The target is sucrose-6-phosphate hydrolase from Hydrogenibacillus schlegelii, possibly a single domain of it: MAVTRGDRLEIDLTFDVARSTAHRFGIDVRASSNRRERTRLLYDRRARRFRFDRSRSGIVGGVREVSLSAERLRLHLFIDRSSVELFVNDGERSFTARVYPDPGSDGVLIFAEGGAVVVESMRVWRLKNIWAGMLH

The starting binder is a nanobody, numbered sequentially along its chain: QVQLAETGGGLVQPGGARTLSCAASESDHPIPVMGWYRQAPGKPRELVAEITDGGRTKYGDSLKGRFTISRDNAANTVNLQMNNLAPEDTALYYCNALVRYGNVLPRYWGQGTQVTVSS

Co-folded model of the target and the binder:
């Protein structure tokens, strides 16, 4: 599901894991139009693991992975061109990483595999020099 | 984007009945799940009832069989028949829907309609 486009965003996204049937789900940011370039935030429900996947985020990448069991998954992201900062479940896990996508790779989309994912809420703000947290 | 419009709220005498209705806009398909939540002052929002596009229902534990949910899939409308209303049923009633976008089901909320049961 395409959500928006942007390279300087705040995103507050909550999944209802308990009502979801998908085996794997999450959000891609800094995605190219063909989806081959992306920074992927993925929950693997069967493995009970969360992945911060930069393997397709430009010339430098890797995957960081942590154990996580939750009935509700909140992802709070700050995207600022070449950086992604992420807080999971009110800061129980946090990630900060640099990404090096093509400047035109600004896609934001939600994905699910092996079933459906319930999105409880999603808010997006475009970050400005003066204001944060408002879309205009 | 789907918008939900509630109708049927208002003032009701104890023991009375009322039907809430909600219409969903801007959907090309039957909405997978539609329902009602309520929130009384100072209390958390709670499930009242939900119904799938296949007609499967689920009710909140506190309703004692007094409420019946139904839907019209062609119109994407959901109705809540409320019987034998009591002061504890006083709340803001929210229409709610899980809408399909492939494998993603975003939740949408209406603005709410007030039901007040006067003593």
């Amino acid at each position: 599901m395409a959500v928006t486009r942007g390279d300087r965003l705040e995103i507050d996204l909550t999944f209802d894991v308990a009502r979801s049937t998908a085996h794997r789900f999450g959000i891609d940011v800094r995605a190219s139009s063909n989806r081959r370039e992306r920074t992927r935030l993925l929950y693997d429900r069967r493995a009970r693991r969360f992945r911060f996947d930069r393997s397709r985020s430009g010339i430098v990448g890797g995957v960081r992975e942590v154990s996580l069991s939750a009935e509700r998954l909140r992802l709070h992201l700050f995207i600022d061109r070449s950086s992604v900062e992420l807080f999971v479940n009110d800061g129980e896990r946090s990630f900060t990483a640099r990404v090096y996508p093509d400047p035109g790779s600004d896609g934001v989309l939600i994905f699910a595999e092996g079933g459906a994912v319930v999105v409880e809420s999603m808010r997006v703000w475009r970050l400005k020099n003066i204001w944060a947290g408002m879309l205009h | 984007q789907v918008q939900l419009a509630e109708t049927g709220g208002g003032l009701v005498q104890p023991g009375g009945a009322r039907t809430l209705s909600c219409a969903a806009s801007e959907s090309d398909h039957p909405i997978p799940v539609m329902g009602w939540y309520r929130q009384a002052p100072g209390k958390p929002r709670e499930l009242v009832a939900e119904i799938t596009d296949g007609g499967r229902t689920k009710y909140g534990d506190s309703l004692k069989g007094r409420f019946t949910i139904s839907r019209d899939n062609a119109a994407n409308t959901v109705n809540l028949q409320m019987n034998n209303l009591a002061p504890e049923d006083t709340a803001l009633y929210y229409c709610n829907a899980l809408v399909r976008y492939g494998n993603v089901l975003p939740r949408y909320w209406g603005q709410g309609t007030q039901v007040t049961v006067s003593s």

The site centres on the target strand from Val117 to Glu120, with Met1, Ile110 and the helical Arg19 nearby. The binder's CDR3 loop lies along this strand, its backbone hydrogen-bonded to Val117 and Val119, while Glu50 in CDR2 forms a salt bridge with Arg19. All structures here are computed, so every effect on binding is a prediction, not a measurement.

The best design so far is called the reference, and each step edits it.

## Step 1: position 106

What does P106F do to binding? It improves it, the prediction says. Proline touches only the target's Met1, whereas phenylalanine also reaches Ile110, Val119 and Met122. The ring probably helps by covering this hydrophobic patch. This design becomes the reference.

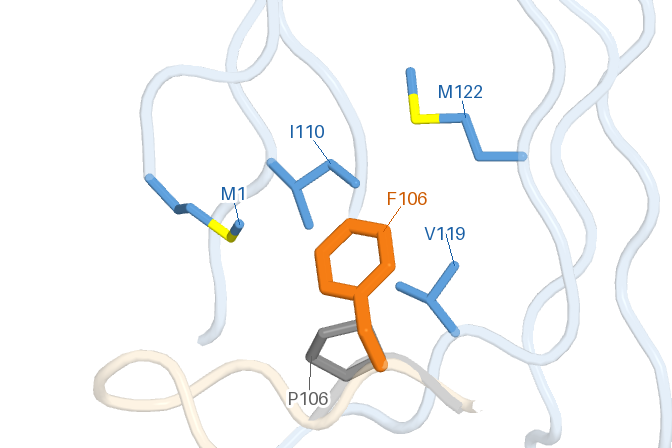
P106F beside target Met1, Ile110, Val119 and Met122, with the old side chain gray, the new one orange and target residues blue. The close-ups each come from a single predicted structure, whose polar contacts are dashed; a bond that most other predictions lack is treated as absent in the text.

## Step 2: positions 50, 98, 105 and 107

Do E50R, L98I, L105R and R107L improve binding? No, predicted binding gets worse. The salt bridges from binder position 50 to target Arg19 and from 107 to Glu120 disappear, and Ile98 only grazes Arg19. Reversing a charge near that arginine is a plausible cost, though no edit is isolated.

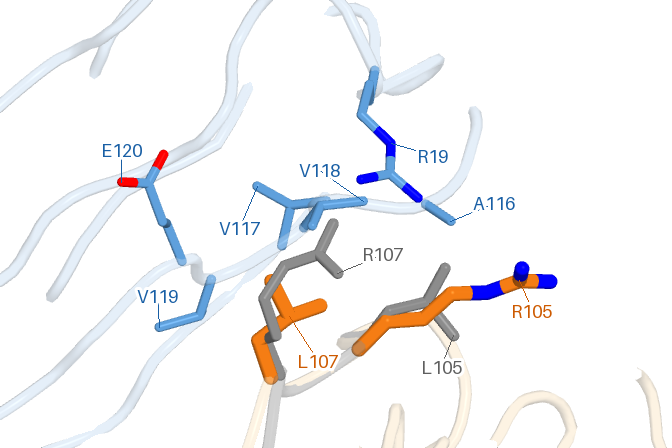
L105R and R107L with target Arg19 and Ala116 through Glu120.

## Step 3: position 104

Does V104I compromise recognition of the target? No, predicted recognition is essentially unaffected. Isoleucine keeps valine's contacts with target Met1, Ile110 and Val117 and adds Phe111, but the extra methylene brings no evident benefit. The reference keeps valine.

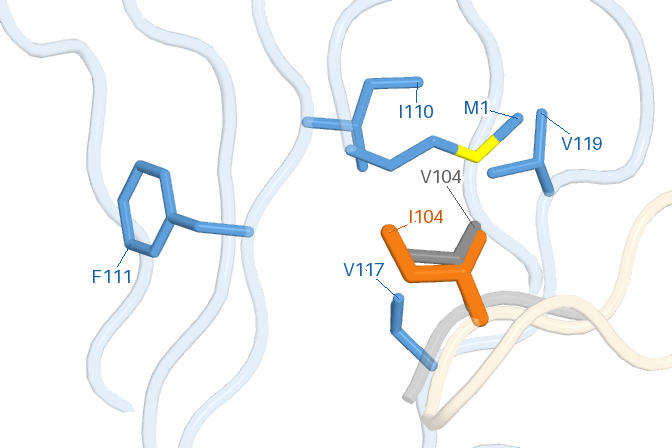
V104I among target Met1, Ile110, Phe111, Val117 and Val119.

## Step 4: positions 105 and 107

How do L105G and R107G affect binding? They are predicted to impair it severely. The backbone hydrogen bonds survive, but position 105 loses its packing on target Val118, and 107 its packing and salt bridge with Glu120. Two glycines may also make the binder's strand too flexible.

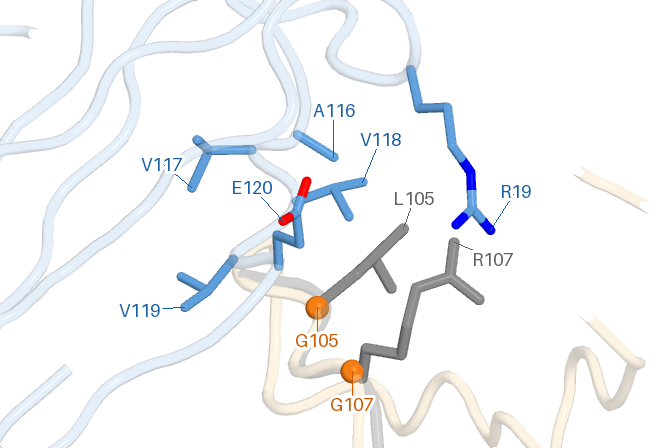
L105G and R107G opposite target Arg19 and Ala116 through Glu120.

## Step 5: positions 103, 104, 105 and 107

Is binding improved by N103A, V104I, L105F and R107D? No, it is predicted to be far worse. The binder's Asp107 trades the salt bridge to target Glu120 for one to Arg19, but sits near the like-charged Asp16. Phe105 adds contact with Ala116, and Ala103 keeps its backbone bond. V104I is neutral alone, so suspicion falls on the other three.

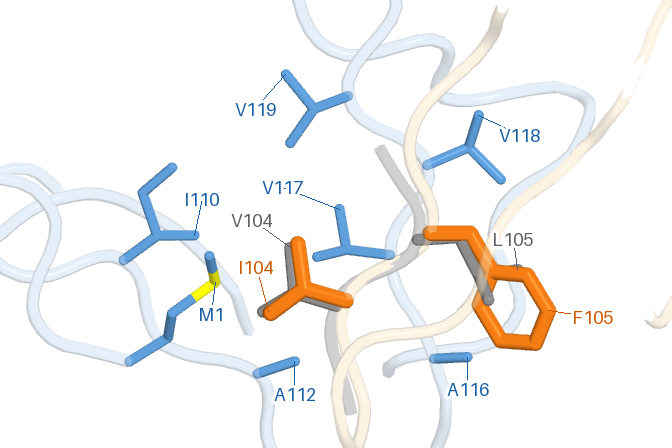
V104I and L105F near target Met1, Ile110, Ala112 and Ala116 through Val119.

## Step 6: positions 98, 101, 103 and 107

Do L98I, Y101L, N103L and R107Y compromise recognition? Yes, badly, in the prediction. Tyr107 gives up the salt bridge but hydrogen-bonds to target Asp16 and Arg19. Ile98 and Leu101 keep their predecessors' partners, and Leu103 touches Ala112. The binder's Phe106, meanwhile, loses Ile110 and Met122. These mixed changes do not clearly explain so large a drop.

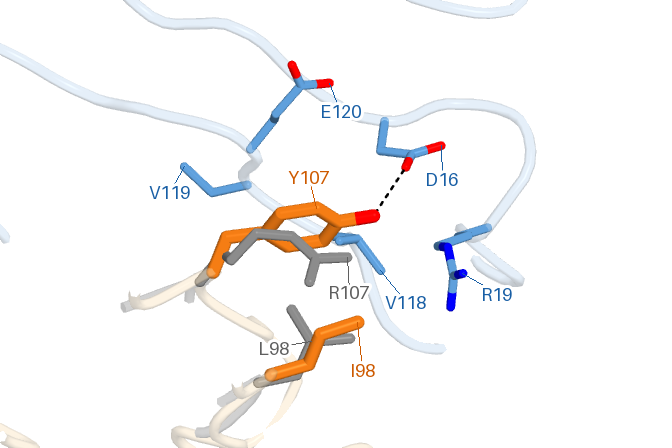
R107Y and L98I with target Asp16, Arg19, Val118, Val119 and Glu120.

## Step 7: positions 103 and 105

What happens to binding with N103I and L105F? It is predicted to fall steeply. Both positions keep their backbone bonds, while Ile103 adds contact with target Ala112 and Phe105 with Ala116, so the contacts offer no explanation. Asn103 may favor a turn that other residues adopt less readily, or phenylalanine may fit poorly.

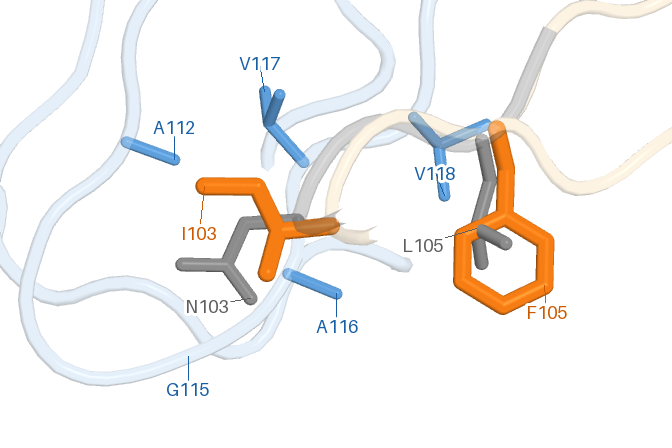
L105F and N103I beside target Ala112 and Gly115 through Val118.

## Step 8: positions 98, 103, 105 and 106

Do L98A, N103S, L105V and F106Y improve binding? No, they make predicted binding much worse. Ala98 no longer reaches target Arg19. Tyr106 hydrogen-bonds to the Met122 backbone but loses Met1 and Ile110, while Ser103 and Val105 keep the existing contacts. Reduced packing may contribute, though the blame cannot be assigned to one edit.

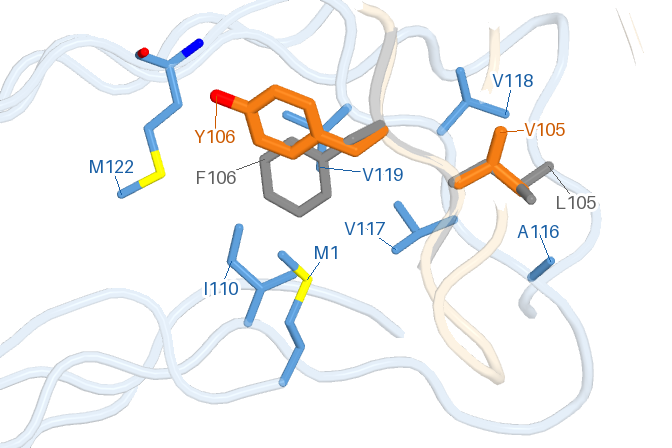
F106Y and L105V against target Met1, Ile110, Ala116 through Val119, and Met122.

## Step 9: positions 56 and 107

Is recognition compromised by R56S and R107S? No, it is predicted to improve, and this design becomes the reference. Position 56 has no stable target contact before or after. Ser107 keeps the backbone bond to target Val119 and gives up the Glu120 salt bridge, but also removes a positive charge near Arg19, which now hydrogen-bonds to the binder's Asn96.

Relieved repulsion could explain the gain, even as the binder's Phe106 loses Ile110 and Met122. Yet the earlier replacements at 107 remove that charge too, in designs that fare worse, so serine itself or the accompanying edits must matter.

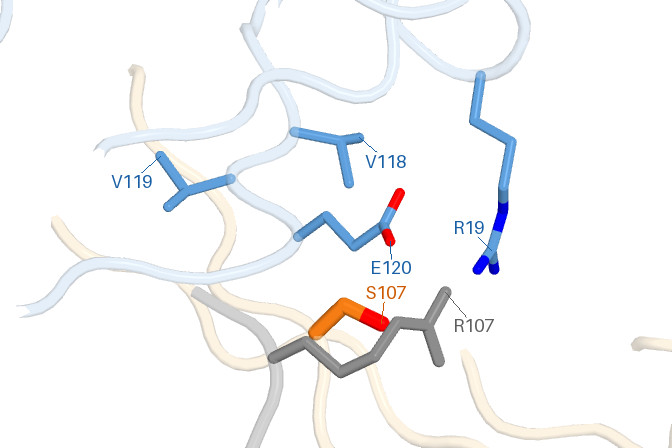
R107S near target Arg19, Val118, Val119 and Glu120.

## Step 10: positions 104 and 106

What do V104I and F106P do to binding? They impair it, by prediction. Proline loses target Met1 and scarcely reaches Val119, while Ile104 exchanges Val117 for Phe111. Since V104I alone is neutral in step 3, losing the ring is the likely cause.

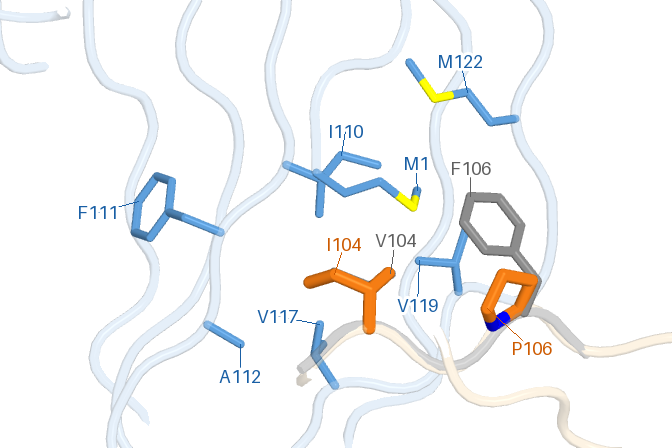
V104I and F106P with target Met1, Ile110 through Ala112, Val117, Val119 and Met122.

## Step 11: position 101

Does Y101P improve binding? No, predicted binding worsens. Proline still touches target Met1, and the binder's Asn103 even gains contacts with Gly115 and Ala116, so lost partners are not the explanation. Proline may constrain the loop or cover Met1 less well than tyrosine.

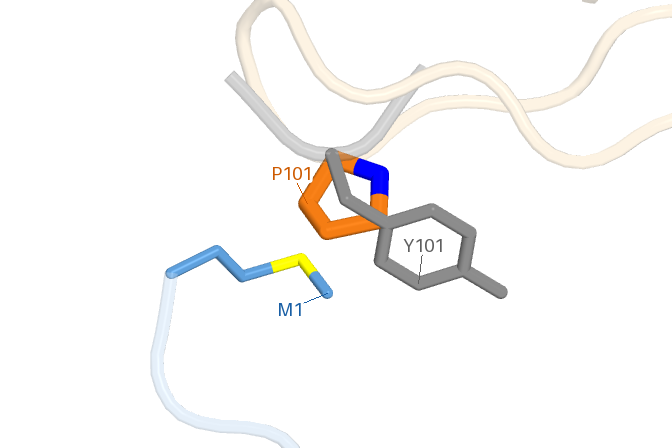
Y101P beside target Met1.

## Step 12: positions 96, 104, 105 and 106

Do N96Y, V104R, L105W and F106D compromise recognition? Yes, the predicted loss is severe, and the binder finds no reliable placement on the target. New contacts therefore cannot be read. In the reference, Asn96 bonds to target Arg19 and the other three residues pack on nonpolar side chains, where charges at 104 and 106 would probably be costly to bury.

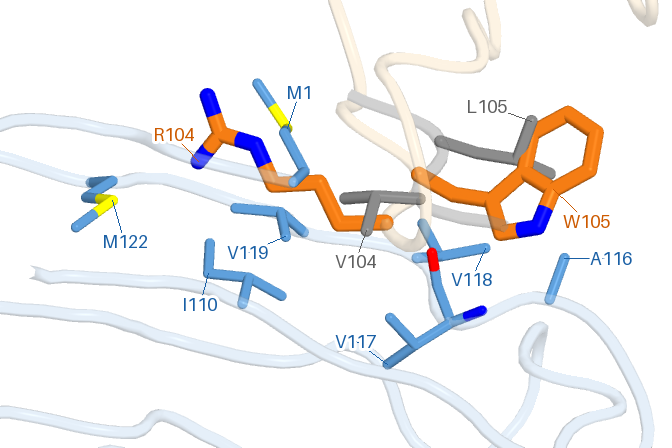
L105W and V104R, laid onto the reference's pose, with target Met1, Ile110, Ala116 through Val119, and Met122.

## Step 13: positions 98 and 101

How does binding respond to L98V and Y101F? It is predicted to weaken. Phe101 still packs on target Met1, but the shorter Val98 loses Arg19 and Val118. The binder's Tyr37 and Asn96 also lose their hydrogen bonds to Arg19. Leucine may help hold that arginine in place, although the missing tyrosine hydroxyl could also matter.

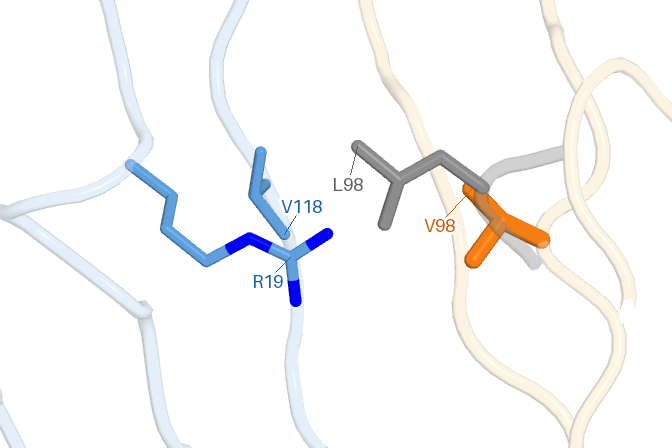
L98V near target Arg19 and Val118.

## Step 14: positions 29, 32, 104 and 106

Do H29G, P32A, V104I and F106W improve binding? Yes, the prediction improves, and all four pass into the reference. Tryptophan keeps target Val119 and exchanges Met1 for Val3, Ile110 and Met122, while Ile104 adds Phe111. The larger ring plausibly covers the hydrophobic patch better. The two CDR1 positions make no lasting target contact before or after, but an indirect contribution remains possible.

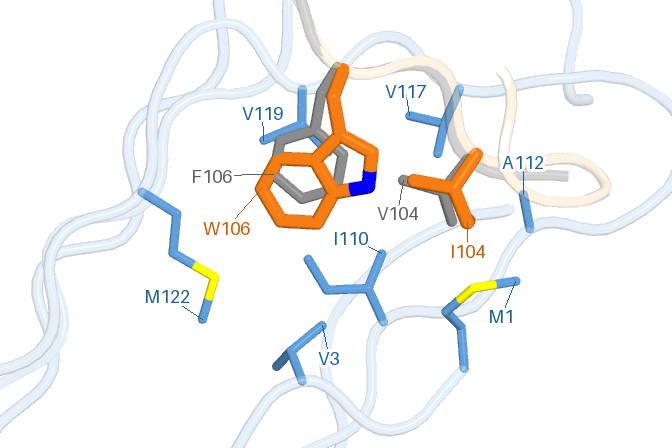
V104I and F106W among target Met1, Val3, Ile110, Ala112, Val117, Val119 and Met122.

## Step 15: position 104

Does I104T compromise recognition? No, predicted recognition is about the same. Threonine loses target Phe111 but keeps Met1, Ile110 and Val117, suggesting that a small branched side chain suffices, even with a hydroxyl. The reference keeps isoleucine.

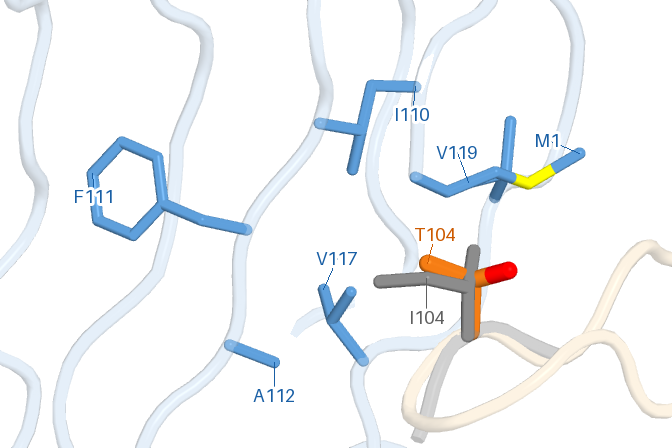
I104T with target Met1, Ile110 through Ala112, Val117 and Val119.

## Step 16: position 104

And what does I104V do to binding? It has no clear predicted effect, and the reference stands. Valine likewise loses only target Phe111. This agrees with step 3 and suggests that the gain in step 14 comes from its other edits.

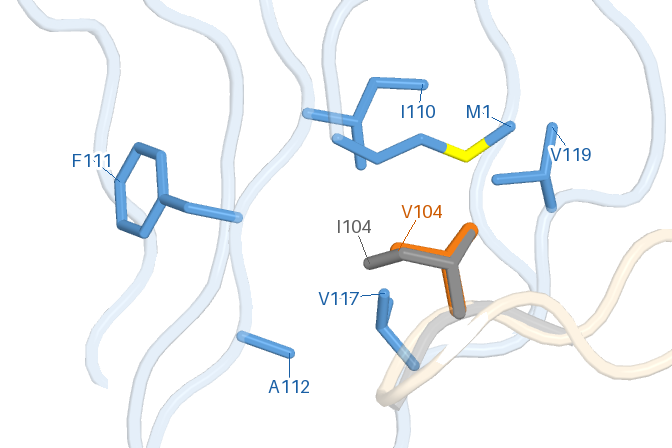
I104V with target Met1, Ile110 through Ala112, Val117 and Val119.

## What the target wants

The best design overall comes from step 14. It carries H29G, P32A, R56S, V104I, P106W and R107S, and is predicted to bind far better than the start, with a confidently modelled interface: QVQLAETGGGLVQPGGARTLSCAASESDGPIAVMGWYRQAPGKPRELVAEITDGGSTKYGDSLKGRFTISRDNAANTVNLQMNNLAPEDTALYYCNALVRYGNILWSYWGQGTQVTVSS

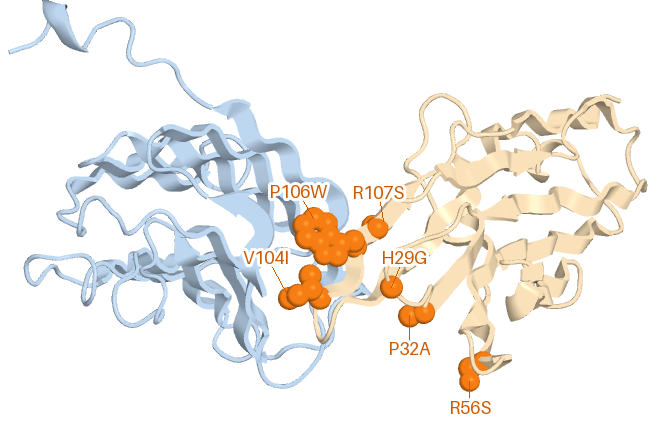
The final complex, with the target pale blue, the binder pale orange and side chains that differ from the start as orange spheres.

The predictions favor a CDR3 whose backbone at 103, 105 and 107 pairs with target Val117 and Val119, though that pairing alone is not enough. Binder position 106 favors a large aromatic, phenylalanine or tryptophan, over target Ile110, Val119 and Met122. Position 104 accepts valine, isoleucine or threonine. Asn103, Leu105 and Tyr101 are best kept, although only 101 is tested alone.

Around target Arg19, the favored design offers Glu50 for a salt bridge, Tyr37 and Asn96 for hydrogen bonds, and Leu98 for packing. A small serine serves at 107, while the binder's Arg45 and Trp109 engage target Glu120.

The predictions argue against proline at 101 or 106 and paired glycines at 105 and 107. On evidence from combined edits, they also disfavor charges facing the hydrophobic patch, a positive charge at 50 and a shorter side chain at 98.